# Reading an Antibody Interface, One Substitution at a Time

The target is an MmgE/PrpD family protein from the Sinorhizobium/Ensifer group, possibly one domain of it, and the binder is an antibody Fv. Residues are numbered sequentially along each chain shown.

Target sequence: MHGISAEMVAVLTDAEIDMLRRVFEAICIEYDIPREGTRAEHLARFLMAAFSGSLSTEKSLLAAAHSFYLHHIADP

Starting antibody, heavy chain then light chain: VH: EVQLQQSGPELVKPGASVKISCKASGYTFSVFIMNWVKQSHGKSLEWIGDILPFDDLISYNQKFKARATLTVDKSSSTAYMELRSLTSEDSAVYYCVKSDYDGLDFIGMDVWGTGTTVTVSS VL: DIVMTQSPASLAVSLGQRATISCRASKSLSSKESNGIHWYQQKPGQPPKLLIYLASNLASGVPVRFSGSGSGTDFTLNIHPVEEEDVATYYCQHDYDDLVTFGSGTKLEIK

Backbone model:
């Protein structure tokens, strides 16, 4: 969760934080991302940017993250 | 090229069920939301629900929730919509529809299937 | 639940003129909710095709004579100049928070 700042956590509801955490965990497991380090920080920032934009649901955030990681993992 | 090929027309009796298939090709099936949409005789569109195949996360329009079931077979890149307890009001064209993303943005329903006509008659 | 009321139900426009199609939300939408507004074109005998997403962005391959705008309660699709191939029914859609609704459609004809 190193890409999610304390300032961002302070403006989110508990339900939103729990949703973002579930998505983060699911993507880390699926794409073998260590929970700490640069890759995890990238994922956290990606989810926060998507949530601040047009995506508002767990399903949409998962879909966007899956699409992002499949595309970017295939491109070294 | 992205394509969504649906099963053929269905003629069914009131009270029966129908299960429509949607075979996807040209993209990574499991990671894009698949929607189902009803169109009654060239009229308004109604969203039935959607599924994210990777996680089996499903949302339903409450109007259909008691009678519809969305499933996928990831190994064959095929989505299914089953509609039960059919009445004449269910006579319509049913579409599967892929949603898309451009980076962080949700683009909406970008690719529509070929459509499946369901006719409910005695 | 948000209801999208679309008007007019049908519209006849001369070639080269402007067509304006309106979609009104049942409550005022925030900026983020307004991102869930999309527009579709359906030609006779075909499935719908995405034209505009997130209120104002053109989908790939869509001519620049199509444009979308709006906020709050009022959203519009404009076609200028209208061409023969634009004969179709147009639908607005609102997609937010796992809820998807469509407008009732506007049929465009050439005068």

Every structure and every outcome below is computed by a model; none has been measured in an experiment.

## The light chain over target S56 to K59

We begin with light-chain D98A in CDR-L3. In the starting design, which is our first baseline, light-chain D98 rests against target T57 and forms a salt bridge with target K59. Alanine is small and uncharged. The D98A mutant shows reduced predicted binding to the target, so the baseline stays as it is. The model finds no placement of A98 that it can trust, so the new contacts cannot be read. The likely reason is the lost negative charge, since alanine cannot pair with a lysine.

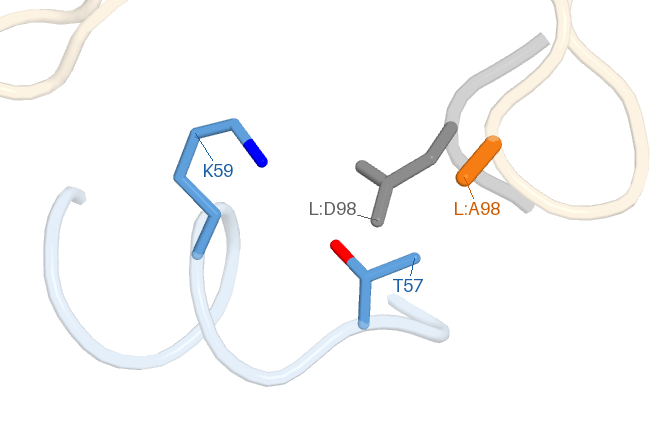
Light-chain D98A, with the old side chain in gray, the new one in orange and target T57 and K59 in blue; the mutant is laid onto the earlier design's pose. Dashes in these pictures mark polar contacts in a single prediction; the description keeps to bonds found in a majority of the models.

Two positions earlier in the same loop is light-chain Y96, whose side chain lies against target S56. The substitution is Y96S, which trades a large aromatic ring for a small polar group. The Y96S mutant is predicted to be a weaker binder than the baseline, and it is set aside. S96 holds no lasting contact with the target. Neighboring light-chain D97 picks up a hydrogen bond to target S56, but heavy-chain D55 loses its hydrogen bond to target H66. Serine is probably too small to replace the surface that tyrosine offers.

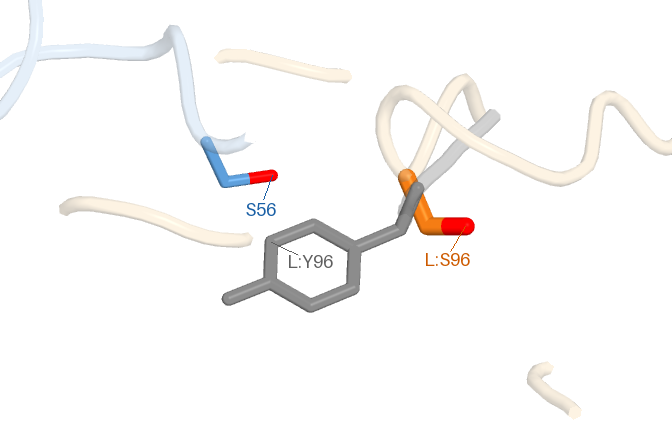
Light-chain Y96S, shown with target S56.

## The heavy-chain CDR-H2 and CDR-H3 surface

Now cross to the heavy chain. F54 in CDR-H2 sits against target E30 and H66, one acidic residue and one aromatic. The substitution is F54K, which exchanges a ring for a long, positively charged chain. Predicted effect on affinity, F54K: beneficial. This mutant becomes the new baseline. K54 still touches both E30 and H66, and it adds a salt bridge with E30. That pairing of opposite charges is the likely source of the gain, although heavy-chain V31 gives up its contact with target L70.

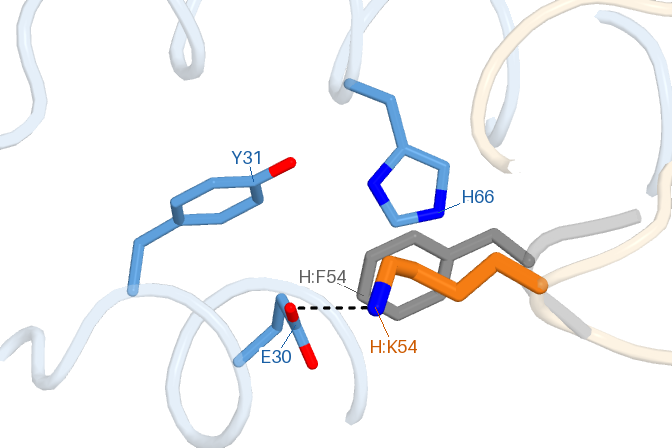
Heavy-chain F54K, shown with target E30, Y31 and H66.

In CDR-H3, heavy-chain Y101 covers target L55, A63 and A64, and its backbone makes a hydrogen bond to target S67. The substitution is Y101E, which puts a negative charge where a ring had been. The Y101E mutant shows roughly unchanged predicted binding to the target, and the baseline is kept. E101 still meets A63 and A64 but loses L55 and the backbone hydrogen bond. Heavy-chain V31, I33 and D55 gain contacts with target L70, S60 and H66 respectively, which may offset part of the loss.

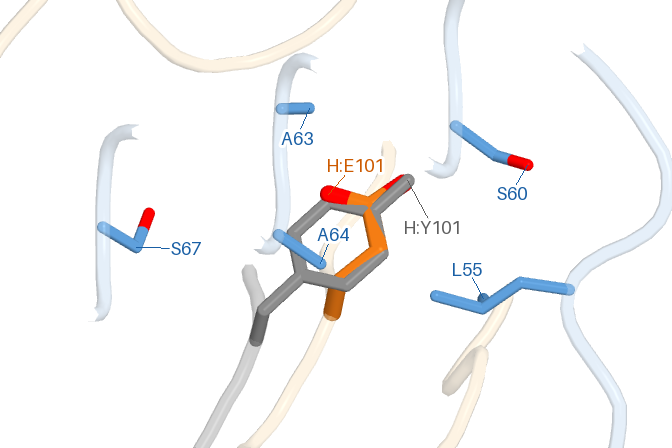
Heavy-chain Y101E, shown with target L55, S60, A63, A64 and S67.

The same tyrosine is then replaced by a larger aromatic residue, Y101W. Recall what Y101 does: it covers L55, A63 and A64, with a backbone hydrogen bond to S67. The Y101W mutant is predicted to be a weaker binder than the baseline, which therefore stands. W101 itself keeps every one of those contacts. The changes lie nearby: heavy-chain D50 no longer packs against target K59, and light-chain K32 loses its hydrogen bond to the backbone of target L55. The extra bulk of tryptophan may disturb its neighbors, but this is only an inference.

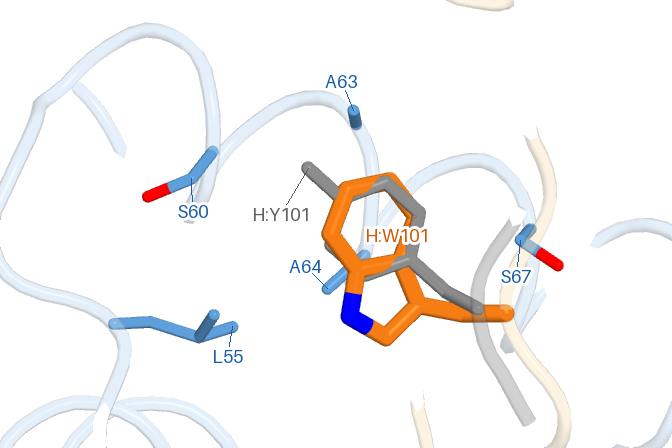
Heavy-chain Y101W, shown with target L55, S60, A63, A64 and S67.

Back in CDR-H2, heavy-chain L52 nestles against target K59, L62 and A63. The substitution is L52M, one nonpolar side chain for another. Predicted effect on affinity, L52M: detrimental. The baseline does not change. M52 stays on K59 and L62 but exchanges A63 for H66. Both residues are nonpolar and the number of neighbors is similar, so the contacts offer no clear explanation. Losing the fit against A63 is one possibility.

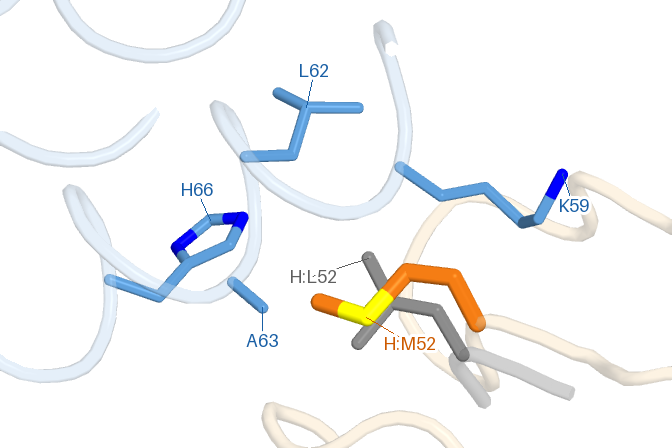
Heavy-chain L52M, shown with target K59, L62, A63 and H66.

Heavy-chain D55, also in CDR-H2, touches target L62 and makes a hydrogen bond to target H66. The substitution is D55Y, a small acid for a large aromatic that still carries a polar group. The D55Y mutant shows improved predicted binding to the target and becomes the baseline. Y55 keeps the contact with L62 and the hydrogen bond to H66, and it now packs against H66 as well. The added aromatic surface is the likely benefit. It comes even though heavy-chain D50 and K54 lose some packing, against target K59 and E30.

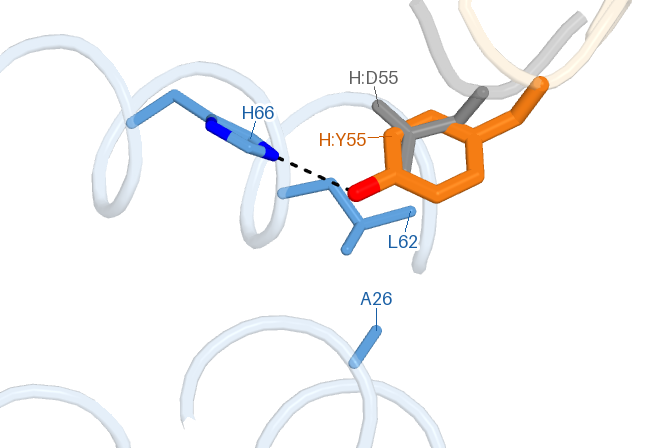
Heavy-chain D55Y, shown with target A26, L62 and H66.

Heavy-chain L104 in CDR-H3 lies on a nonpolar patch made by target F46, A49 and A50. The substitution is L104P, which keeps the side chain nonpolar but makes it smaller. The L104P mutant is predicted to be a stronger binder than the baseline, and it takes over that role. P104 touches the same three residues, so its own contacts do not say why it does better. Elsewhere, light-chain K32 regains a hydrogen bond to the backbone of target L55 along with packing on target S54 and S56. Whether that drives the gain is uncertain.

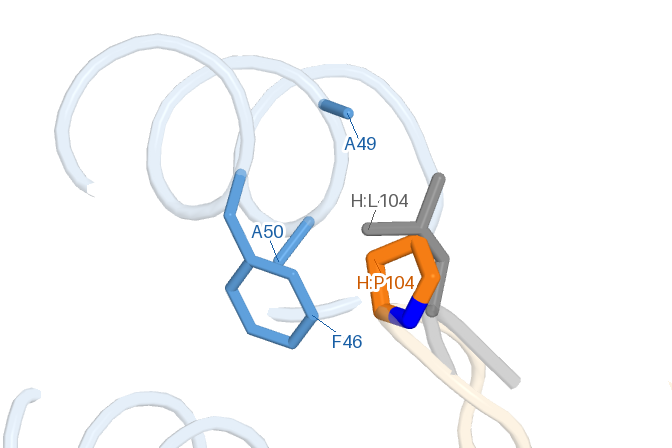
Heavy-chain L104P, shown with target F46, A49 and A50.

Position 101 returns with a positive charge: Y101R. In the current baseline, heavy-chain Y101 covers target L55, A63 and A64. Predicted effect on affinity, Y101R: detrimental. The baseline holds. R101 stays on A63 and A64 and gains a backbone hydrogen bond to S67, but it leaves L55. Glutamate left L55 too, without a clear penalty, so that loss alone is not a sufficient reason. More telling, perhaps, is that heavy-chain F32 and K54 also let go of target S67 and H66.

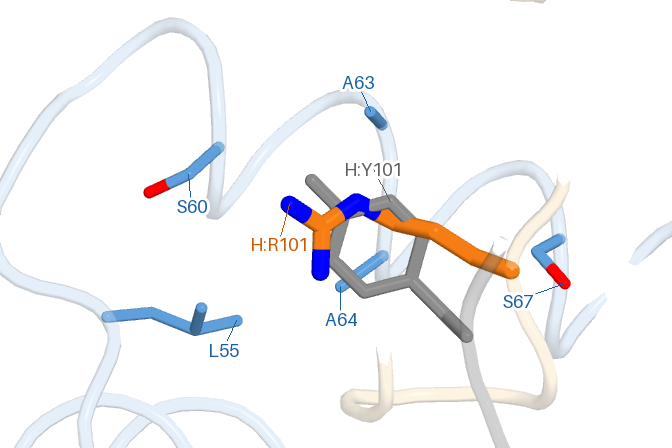
Heavy-chain Y101R, shown with target L55, S60, A63, A64 and S67.

The substitution Y55F is a useful test because it removes a single hydroxyl group. Heavy-chain Y55 packs on target L62 and H66 and makes a hydrogen bond to H66. The Y55F mutant shows reduced predicted binding to the target, so tyrosine remains in the baseline. F55 keeps the packing on both residues and loses only the hydrogen bond, while heavy-chain K54 regains packing on target E30. The ring alone, it seems, is not enough; the polar group probably contributes too.

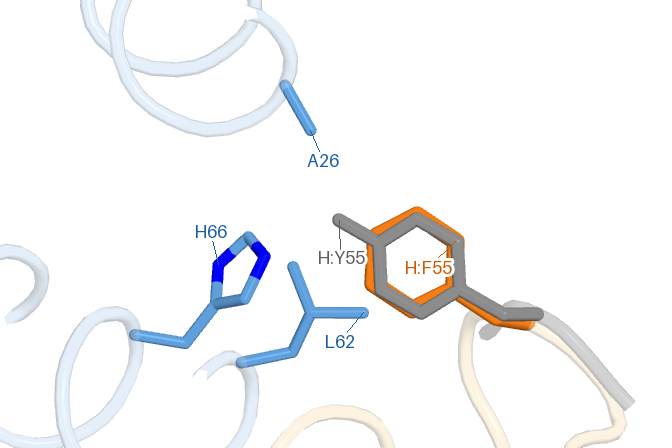
Heavy-chain Y55F, shown with target A26, L62 and H66.

## CDR-H1 beside target S67

Heavy-chain F32 packs on target S67. The substitution F32L replaces the ring with a smaller nonpolar side chain. The F32L mutant is predicted to be no different from the baseline in binding, to within the model's uncertainty, and it is not carried forward. L32 makes only slight contact with target A63 and S67, and some light-chain contacts at S54, S56 and T57 disappear. The ring at position 32 probably adds little.

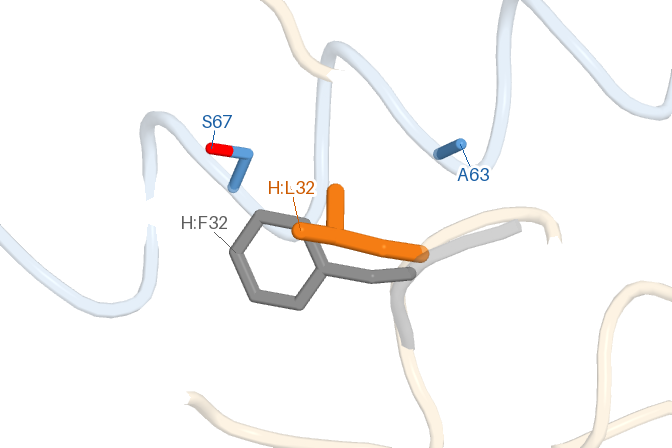
Heavy-chain F32L, shown with target A63 and S67.

At the same position, F32M offers a longer, flexible nonpolar chain in place of the phenylalanine on S67. Predicted effect on affinity, F32M: none of note. The baseline is unchanged. M32 still packs on S67, which agrees with the leucine result: this spot seems to tolerate different nonpolar shapes.

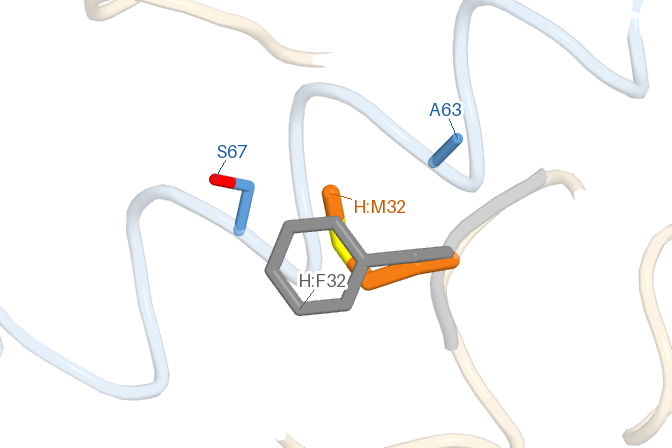
Heavy-chain F32M, shown with target A63 and S67.

## Around target S56, S67 and L70

Light-chain D97 makes two kinds of hydrogen bond to target S56, one from its backbone and one from its side chain. The substitution D97N removes the charge but keeps a similar size. The D97N mutant shows about the same predicted binding to the target, and the baseline stays. N97 retains only the backbone hydrogen bond. The side-chain bond therefore appears to matter little here.

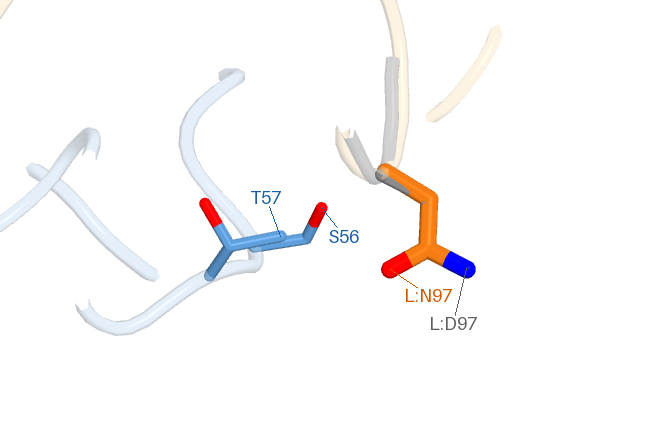
Light-chain D97N, shown with target S56 and T57.

Heavy-chain D100 in CDR-H3 makes only a glancing contact with target S67. The substitution D100L swaps its charge for a nonpolar chain. The D100L mutant is predicted to bind about as well as the baseline, which is retained. L100 has no lasting contact with the target. With so little contact to lose, a small effect is unsurprising.

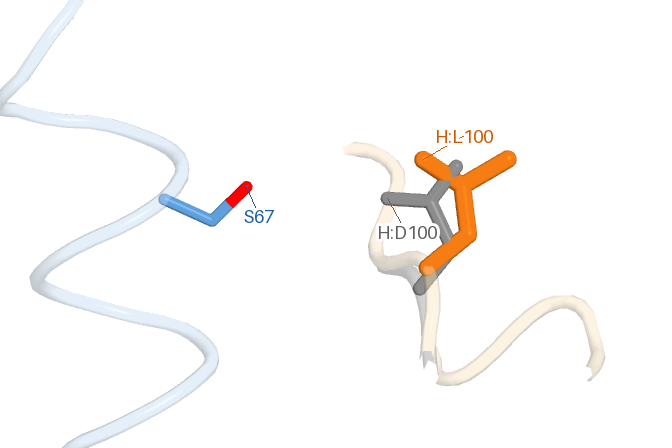
Heavy-chain D100L, shown with target S67.

D100I asks the same question with a differently branched side chain, again replacing an aspartate that only grazes S67. Predicted effect on affinity, D100I: none of note. The baseline remains. I100 also lacks a steady contact. Heavy-chain L52 gains target A63, while heavy-chain F32 loses S67 and light-chain K32 loses S54 and S56, yet the prediction hardly moves.

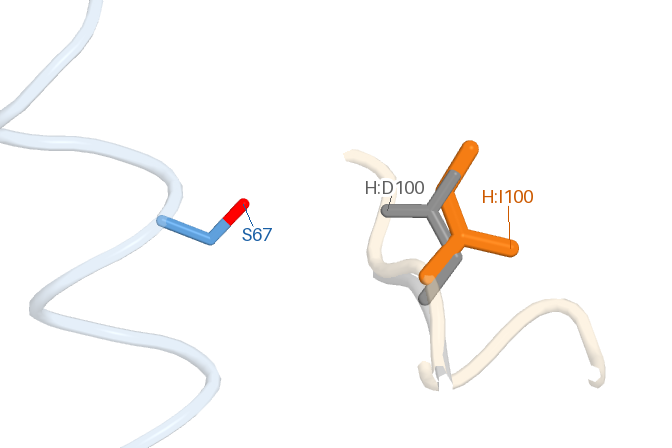
Heavy-chain D100I, shown with target S67.

Heavy-chain F106, further along CDR-H3, lightly touches target S54 and L55. The substitution F106Y adds a hydroxyl group to the ring. The F106Y mutant shows essentially unchanged predicted binding to the target, and phenylalanine is kept. Y106 makes the same light contacts, so the added polar group seems neither to help nor to hurt.

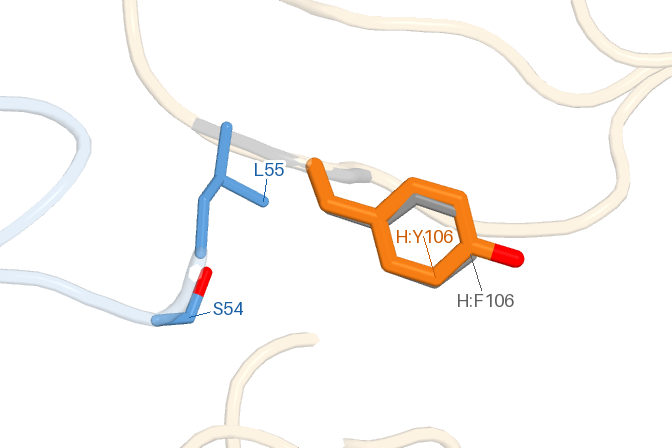
Heavy-chain F106Y, shown with target S54 and L55.

In CDR-L1, light-chain N35 packs on target S54, and its side chain makes a hydrogen bond to the backbone of target G53. The substitution N35Q lengthens the side chain while keeping its amide. The N35Q mutant is predicted to be no clear improvement or loss against the baseline, which stands. Q35 keeps S54 but drops the hydrogen bond to G53, so that bond probably carries little weight.

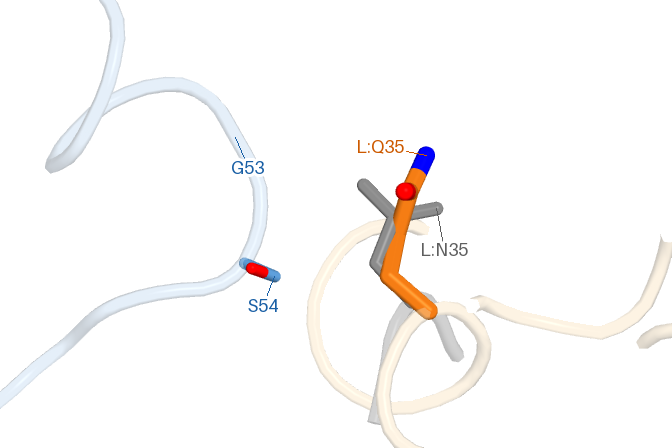
Light-chain N35Q, shown with target G53 and S54.

Heavy-chain V31 in CDR-H1 packs on target H66. The substitution V31I makes this nonpolar side chain slightly larger. Predicted effect on affinity, V31I: none of note. The baseline is not replaced. I31 reaches target L70 as well as H66, but light-chain K32 loses its packing on S56. The extra contact brings no visible gain.

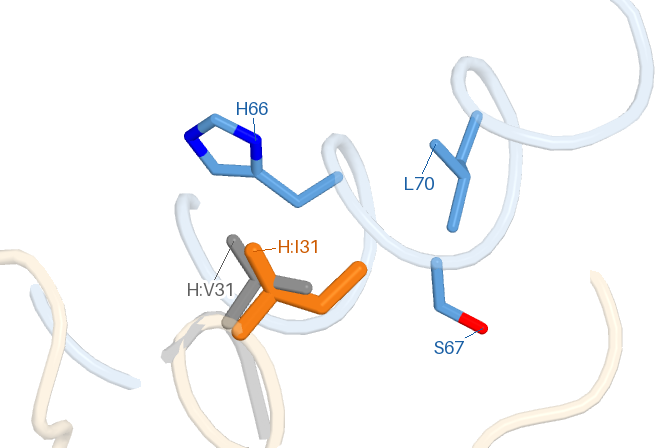
Heavy-chain V31I, shown with target H66, S67 and L70.

## The final design

The best design is the baseline that L104P established. It carries three heavy-chain substitutions, F54K, D55Y and L104P, and is predicted to be a far stronger binder than the starting antibody.

Final antibody, heavy chain then light chain: VH: EVQLQQSGPELVKPGASVKISCKASGYTFSVFIMNWVKQSHGKSLEWIGDILPKYDLISYNQKFKARATLTVDKSSSTAYMELRSLTSEDSAVYYCVKSDYDGPDFIGMDVWGTGTTVTVSS VL: DIVMTQSPASLAVSLGQRATISCRASKSLSSKESNGIHWYQQKPGQPPKLLIYLASNLASGVPVRFSGSGSGTDFTLNIHPVEEEDVATYYCQHDYDDLVTFGSGTKLEIK

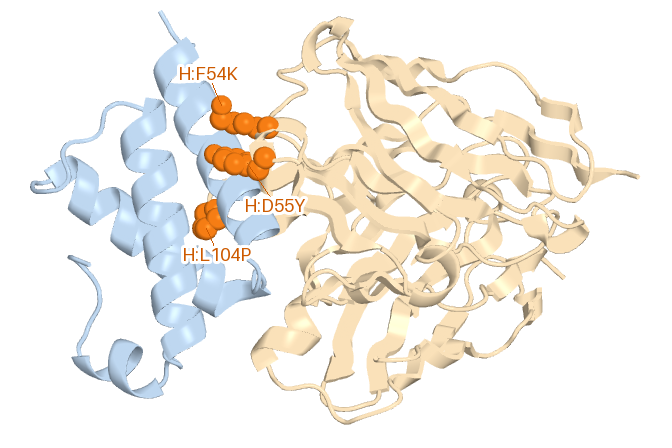
The whole final complex, with the target in pale blue, the antibody in pale orange and the side chains that differ from the start as orange spheres.

## What this target wants from a binder

The predictions favor matching charge to charge at two places. Heavy-chain position 54 does better with a lysine facing target E30 than with phenylalanine, and light-chain position 98 needs more than alanine, most likely an acid facing target K59.

Beside target L62 and H66, heavy-chain position 55 favors tyrosine. Aspartate lacks the ring and phenylalanine lacks the hydroxyl, and both are predicted to be weaker. Light-chain position 96 also favors tyrosine over serine, against target S56.

On the nonpolar surfaces, the predictions favor leucine over methionine at heavy-chain position 52 and proline over leucine at 104, though the contacts explain neither preference well. At heavy-chain position 101, keep tyrosine: tryptophan and arginine are predicted to be worse, and glutamate merely equal. Neither size nor charge alone accounts for that pattern.

Heavy-chain positions 31, 32, 100 and 106 and light-chain positions 35 and 97 tolerate the substitutions tried, so they offer freedom more than gain. Heavy-chain I33, D50, L57 and S59 all contact target K59 in the final model, but none was varied, so their importance remains open. What to avoid, then, is removing the charge at light-chain 98, the ring at light-chain 96 or the hydroxyl at heavy-chain 55, and assuming that an extra contact must improve the predicted binding.